The target is a sulfotransferase family protein from Nocardioides psychrotolerans: MDAQFDRASHVGDKLTVARLQVLWEQHPTARFVCIVRDVAEVAASWDRRATTVTDRGWPESLDARKAVEFWNQHNARIRRAARIRPEQVAVVEHSSFFGDPDAHALRRVLAGLDLAVTPEVETAFAAAHARYADVSAQERLLSAEAQLFLERHADLRLWRSLRRLAG

The starting binder is a nanobody, numbered sequentially along its chain: QVQLQESGGGLVQSGGSLRLSCAASRNIDSLNGMGWYRQAPGNQRELVASIFDDGEIYYVDSVKGRFTISRDIAENTVYLQMNSLNPEDTAVYYCKGTRKRGYRVTQYWGKGTQVTVSS

Here is the predicted structure of the unmutated complex.
């Protein structure tokens, strides 16, 4: 359970979220933290990975345009899960979670799960925050084509609704 | 705190219509969803219809096509238009609001309004 919970949190912005129904059939009391991310950041990340020769596990077809398609789909699935089982799904925004050096969102999530903030957790978070800060300092620009695609196809009404569920 | 007050219940003949209203004491923009539930004597409270903050609507199959949920954000009110009523619709109808942030979930319930459908 806990390992799948952690993997769902890390993979859930792509495909793992679609499996929450199946996981709940097997583990009806399982609780999930679903991390959601701004569309421009996701698209830029996918686009860079699709064009990077050293990222052999990442197909070129999974670029910024495909990222928006998956972003809309995954956000809709996360919101539905949070509506159906509100006490078993916490929504957390990526930048608010990792960008806060004081870890307020992490502390709220752990408190909601009745888990203590241990020194090991604090150390792991500090490293994750540092990596987030490093990547964020590298400015990423989407092509004009990708930006136009985001503007036309990102479901921002869904995104705003999803952010209002976030703690 | 959000306080919810239903109105519009009553006695109606089979085939008739009623419109329920649920007035909220505070701006409902803070809520992630609102809905109507009903409880007949001897039964568990059941969902009838929901409307969410993005406008998405859900109906239970037994009322689909007969009931319409709507809301007026400016008036902080949610409505349930009930058409083609039959005796199986007889119940106390409750308004519910939900506010969720992370794992924190708060549910607000009205006191209910009686709907009675005679044959």
């Amino acid at each position: 359970m806990d390992a799948q919970f952690d993997r769902a949190s890390h993979v859930g912005d792509k495909l793992t979220v679609a499996r929450l129904q199946v996981l709940w059939e097997q583990h009806p009391t399982a609780r999930f933290v679903c991390i959601v991310r701004d569309v421009a950041e996701v698209a830029a990340s996918w686009d860079r990975r699709a064009t990077t020769v050293t990222d052999r596990g990442w197909p070129e077809s999974l670029d910024a345009r495909k990222a928006v398609e998956f972003w809309n789909q995954h956000n809709a699935r996360i919101r539905r899960a949070a509506r159906i089982r509100p006490e078993q799904v916490a929504v957390v925004e990526h930048s608010s979670f990792f960008g806060d050096p004081d870890a307020h969102a992490l502390r709220r999530v752990l408190a909601g799960l009745d888990l203590a903030v241990t020194p090991e957790v604090e150390t792991a978070f500090a490293a994750a925050h540092a990596r987030y800060a490093d990547v964020s300092a590298q400015e990423r620009l989407l092509s004009a084509e990708a930006q136009l695609f985001l503007e036309r196809h990102a479901d921002l009404r869904l995104w705003r609704s999803l952010r209002r569920l976030a703690g | 705190q959000v306080q919810l007050q239903e109105s519009g219940g009553g006695l109606v003949q089979s085939g008739g219509s009623l419109r329920l209203s649920c007035a909220a004491s505070r701006n409902i923009d803070s809520l992630n969803g609102m809905g109507w539930y009903r409880q007949a004597p001897g039964n568990q409270r059941e969902l009838v219809a929901s409307i969410f903050d993005d406008g998405e609507i859900y109906y239970v199959d037994s009322v689909k096509g007969r009931f319409t949920i709507s809301r007026d954000i400016a008036e902080n009110t949610v409505y349930l238009q009930m058409n083609s009523l039959n005796p199986e619709d007889t119940a106390v109808y409750y308004c519910k609001g939900t506010r969720k942030r992370g794992y924190r979930v708060t549910q607000y319930w009205g006191k209910g309004t009686q709907v009675t459908v005679s044959s």

The site is largely helical. Target Arg79, Arg83 and Arg164 form a basic patch facing the binder's CDR1 and CDR2, while CDR3 lies across a less polar surface that includes target Val33, Pro86, Val89, Ala90, Leu113 and Leu165. All structures and binding outcomes here are computed, and none has been measured. Each candidate is compared with the parent, the best design up to that point.

The first candidate is F52L/Q107A. Binder Phe52 rests against target Arg83, and Gln107 makes no lasting contact. The predicted effect on binding is essentially nothing. Leu52 still meets Arg83 and Ala107 reaches target Glu87, but in a different pose, so the two side chains are hard to judge individually.

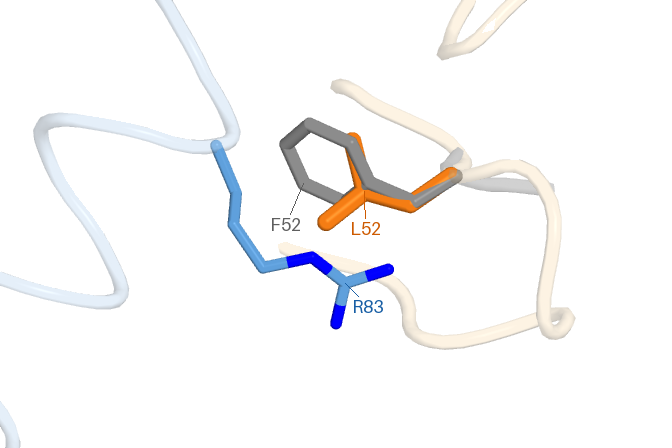
F52L beside target Arg83, with the old binder laid onto the new pose; old side chains are gray, new ones orange and target residues blue. Each close-up shows one of several predicted models, with close polar atoms joined by dashes; only those that persist from model to model count as bonds in the text.

R101V/G102R changes CDR3, where Arg101 hydrogen-bonds to the backbone of target Arg164 and Gly102 to that of Leu165. According to the model, binding stays about the same. Val101 finds no steady partner, and Arg102 lies against the like-charged target Arg108. The binder shifts, losing contacts with Arg164 while its Lys96 pairs with target Glu87, perhaps an even trade.

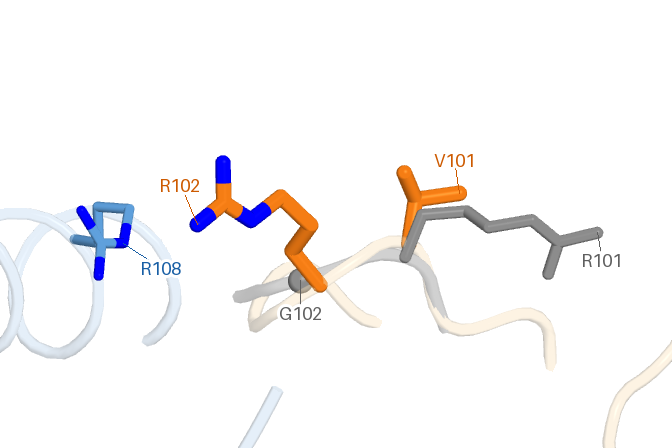
R101V/G102R near target Arg108, with the old binder laid onto the new pose.

N32R/F52V replaces the binder residues touching target Leu165 and Arg83, respectively. The computed verdict is a large loss, with no reliable placement of the binder. An added arginine near the basic patch and a short valine against Arg83 are both plausible causes.

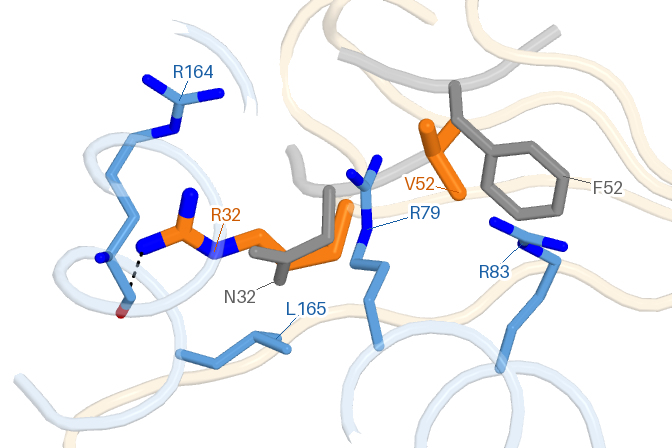
N32R/F52V with target Arg79, Arg83, Arg164 and Leu165.

In L31Y/G102A/V105I, the old residues supply backbone hydrogen bonds to target Arg164 (Leu31) and Leu165 (Gly102), and packing against Pro86 and Glu87 (Val105). Predicted binding falls sharply, and the pose becomes uncertain. All three mutations add bulk, but none can be singled out.

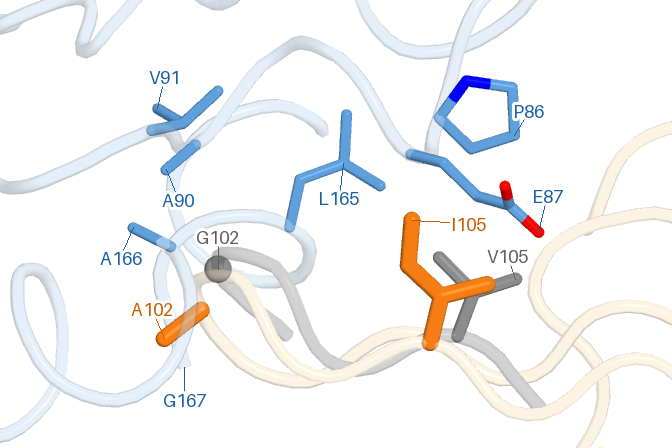
G102A and V105I near target Pro86, Glu87, Ala90 and Leu165.

K100E reverses the charge of a lysine that lies against target Ala82, Pro86 and Leu165 and hydrogen-bonds to the backbone of Pro86 and Val89. The model has binding decrease. The nanobody adopts another pose, with Glu100 contacting target Val17 and forming salt bridges to Arg77 and Arg80. A carboxylate probably suits neither the nonpolar groups nor the backbone carbonyls of the original niche.

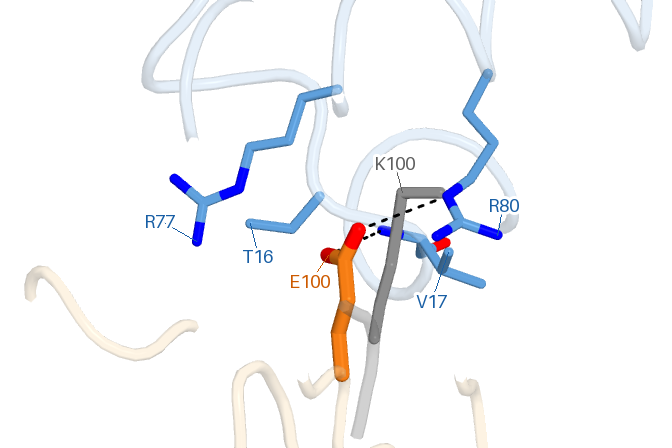
K100E among target Thr16, Val17, Arg77 and Arg80, with the old binder laid onto the new pose.

Y103G removes a ring that nestles among target Arg31, Val33, Gln88, Val89, Ala90, Gly112 and Leu113 and hydrogen-bonds to the backbone of Phe32. The predicted verdict is a loss. Gly103 only grazes Gly112, and the binder slips, giving up contacts with Arg164 and Leu165. The filled pocket appears to anchor the whole pose.

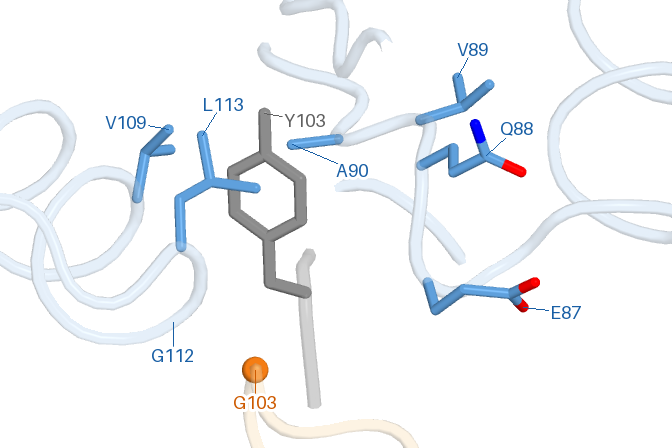
Y103G with target Gln88, Val89, Ala90, Gly112 and Leu113.

D29N/D54I/Y103L alters the same tyrosine, along with Asp29, which has a backbone hydrogen bond to target Arg164, and Asp54, which forms salt bridges to Arg79 and Arg83. The expected effect is much weaker binding, and no dependable pose emerges. Losing two acids at the basic patch, putting a smaller residue in the pocket, or both may be responsible.

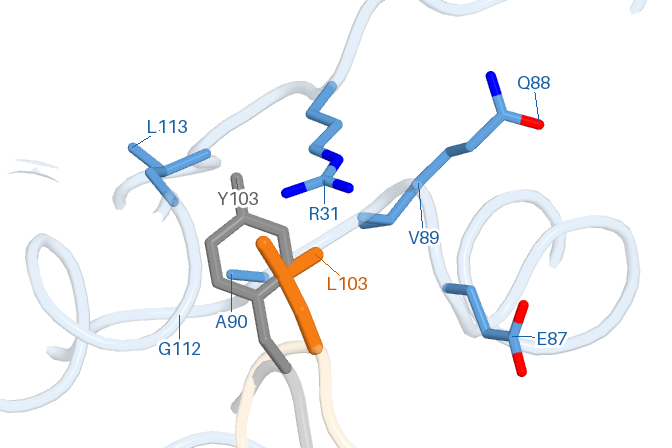
Y103L with target Arg31, Val89, Ala90, Gly112 and Leu113.

F52V/G102A/Y103R involves the binder's contacts with target Arg83, Leu165 and the pocket, in that order. In the model, binding drops steeply and the complex is poorly defined. Burying an arginine among nonpolar groups is likely to be costly, though the other mutations may contribute.

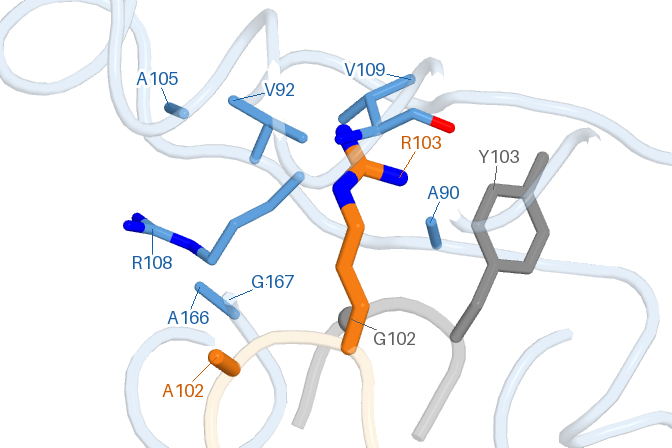
G102A and Y103R laid onto the parent's pose, near target Ala90, Arg108 and Val109.

N32M/F52W/K100I puts nonpolar residues where Asn32 meets target Leu165, Phe52 meets Arg83, and Lys100 bonds to the backbone of Pro86 and Val89. The computed result is a loss. With no trustworthy pose, there are no contacts to explain it.

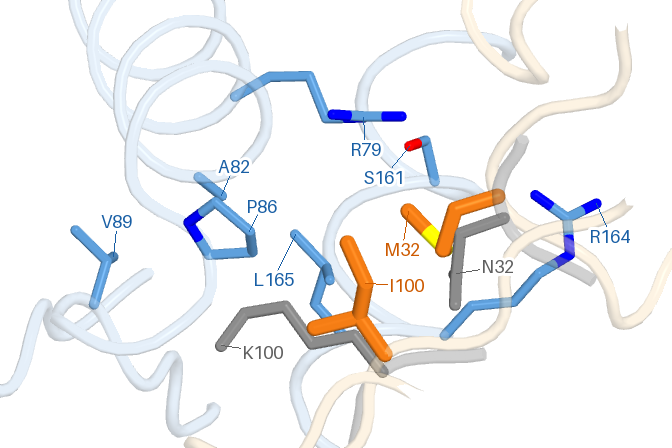
N32M and K100I near target Ala82, Pro86, Val89 and Leu165.

K100F/R101F/Y103M replaces two CDR3 residues that bond to the target backbone, at Pro86, Val89 and Arg164, together with the tyrosine in the pocket. Predicted binding is greatly reduced, and the binder has no settled position. Two new rings may crowd the loop, while methionine may fill the pocket poorly.

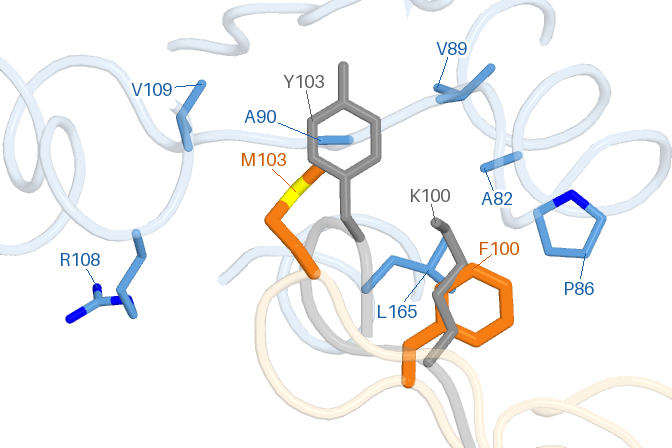
K100F and Y103M laid onto the parent's pose, near target Pro86, Val89, Ala90 and Leu165.

F52Y/Y58E/Y103F changes the ring against target Arg83, a tyrosine with no steady contact, and the ring in the pocket. According to the model, binding increases, and this candidate becomes the parent. Tyr52 stays on Arg83, Glu58 has no regular partner, and Phe103 keeps the pocket contacts, now packing against target Phe32 instead of hydrogen-bonding to it. The hydroxyl at 103 thus seems dispensable, although the gain cannot be assigned to one mutation.

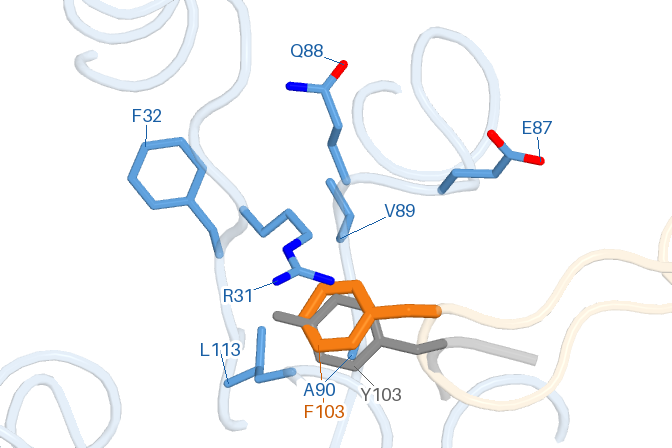
Y103F with target Arg31, Phe32, Val89, Ala90 and Leu113.

In N32D/Y52W/K100R, the outgoing Asn32 brushes target Leu165, Tyr52 rests on Arg83, and Lys100 retains its hydrogen bonds to Pro86 and Val89. The predicted verdict is a loss. Asp32 and Trp52 keep their predecessors' contacts, Arg100 additionally reaches target Ala82, and binder Arg101 now sits near target Arg108. Repulsion there is possible, but the contacts give no clear explanation.

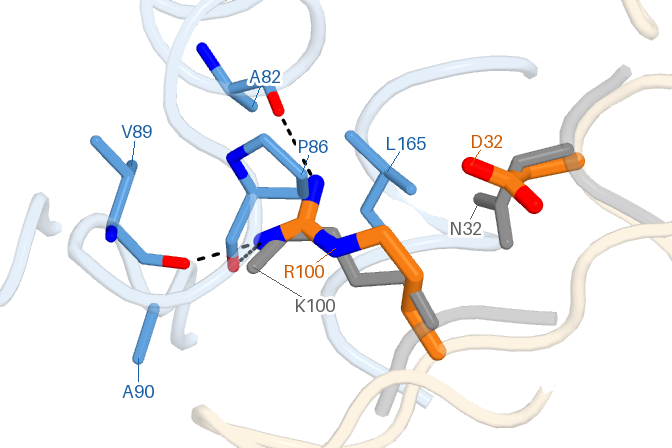
N32D and K100R near target Ala82, Pro86, Val89 and Leu165.

D54W/K100I exchanges Asp54, paired with target Arg79 and Arg83, and Lys100, bonded to the target backbone, for hydrophobic residues. Modelled binding hardly changes. Trp54 lies against target Arg79, Leu158 and Ser161, and Ile100 against Pro86 and Leu165. Binder Asp53 and Glu58 take up salt bridges with Arg79 and Arg83, suggesting that the CDR2 acids can stand in for one another.

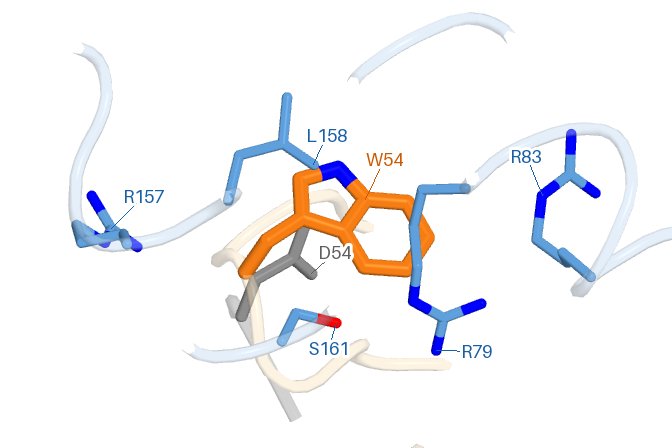
D54W with target Arg79, Arg83, Arg157, Leu158 and Ser161.

Y52D/F103T removes the rings that sit against target Arg83 and in the pocket. The model predicts a severe decrease in binding and cannot place the binder with confidence. Threonine is probably too small for the pocket, and an acid at 52 does not rescue the design despite the neighboring arginine.

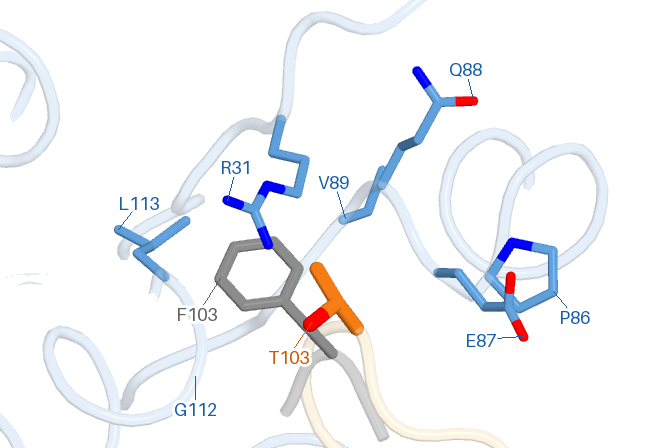
F103T laid onto the parent's pose, near target Arg31, Val89, Gly112 and Leu113.

K100M acts alone on the lysine that touches target Pro86 and Leu165 and bonds to the backbone of Pro86 and Val89. The computed verdict is a gain, making this the new parent. Met100 keeps the packing without the hydrogen bonds, and target Arg79 trades binder Asp54 and Glu56 for Asp53 and the Asn32 backbone. A flexible, neutral chain probably fits here without the cost of stripping water from a charge.

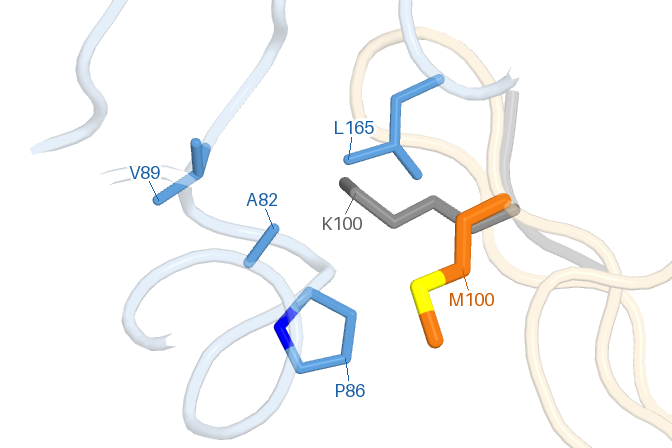
K100M with target Ala82, Pro86, Val89 and Leu165.

E56K/G102A changes Glu56, which now touches target Arg83 without a salt bridge, and Gly102, which lightly contacts Pro86, Val89, Ala90 and Leu165. The predicted effect is improved binding, and both mutations are kept. Ala102 packs against target Arg108, and binder Arg104 gains a hydrogen bond to the backbone of target Ala111. Lys56 lies against Arg83 despite their like charges, so the benefit may come from CDR3, though neither mutation is isolated. Alanine at 102, present in two earlier losses, is tolerated in this setting.

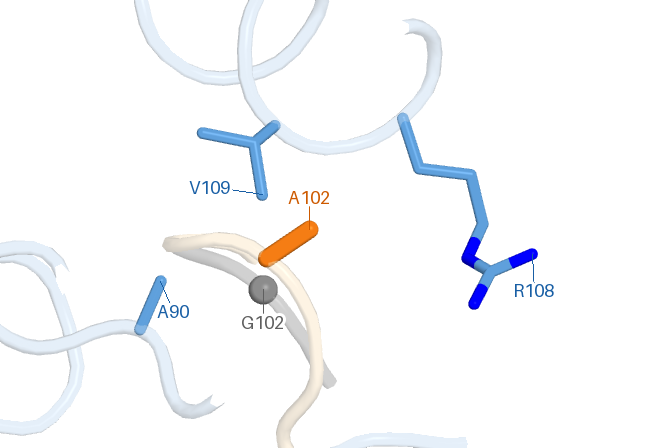
G102A with target Ala90, Arg108 and Val109.

The best design, predicted to bind far better than the start and in a well-defined pose, carries F52Y/E56K/Y58E/K100M/G102A/Y103F: QVQLQESGGGLVQSGGSLRLSCAASRNIDSLNGMGWYRQAPGNQRELVASIYDDGKIEYVDSVKGRFTISRDIAENTVYLQMNSLNPEDTAVYYCKGTRMRAFRVTQYWGKGTQVTVSS

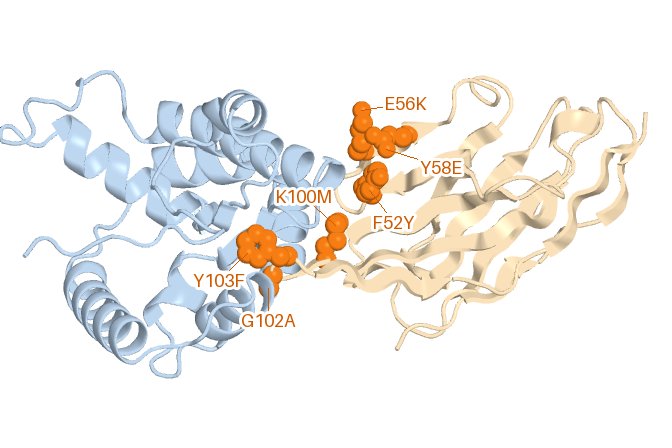
The final complex, with the target pale blue, the binder pale orange and side chains that differ from the start as orange spheres.

The predictions favor an aromatic ring at binder position 103, in the pocket lined by target Val33, Val89, Ala90 and Leu113. Phenylalanine or tyrosine serves, whereas every candidate with a nonaromatic residue there fares worse. Against target Pro86 and Leu165, they favor methionine at binder position 100 over lysine, and disfavor glutamate. The preferred CDR3 also has a small residue at 102 and retains Val105 beside target Pro86 and Glu87.

At the basic patch, the favored arrangement is a medium-sized side chain at binder position 52, tyrosine in the best design, lying against target Arg83. Valine, aspartate and tryptophan appear there only in losing combinations. Acids complete the interface, with binder Asp29 and Asp53 pairing with target Arg164, Asp53 also with Arg79, and Glu58 with Arg83. Positions 54 and 56 need not be acidic, but the predictions argue against removing several acids while also weakening the fit in the pocket.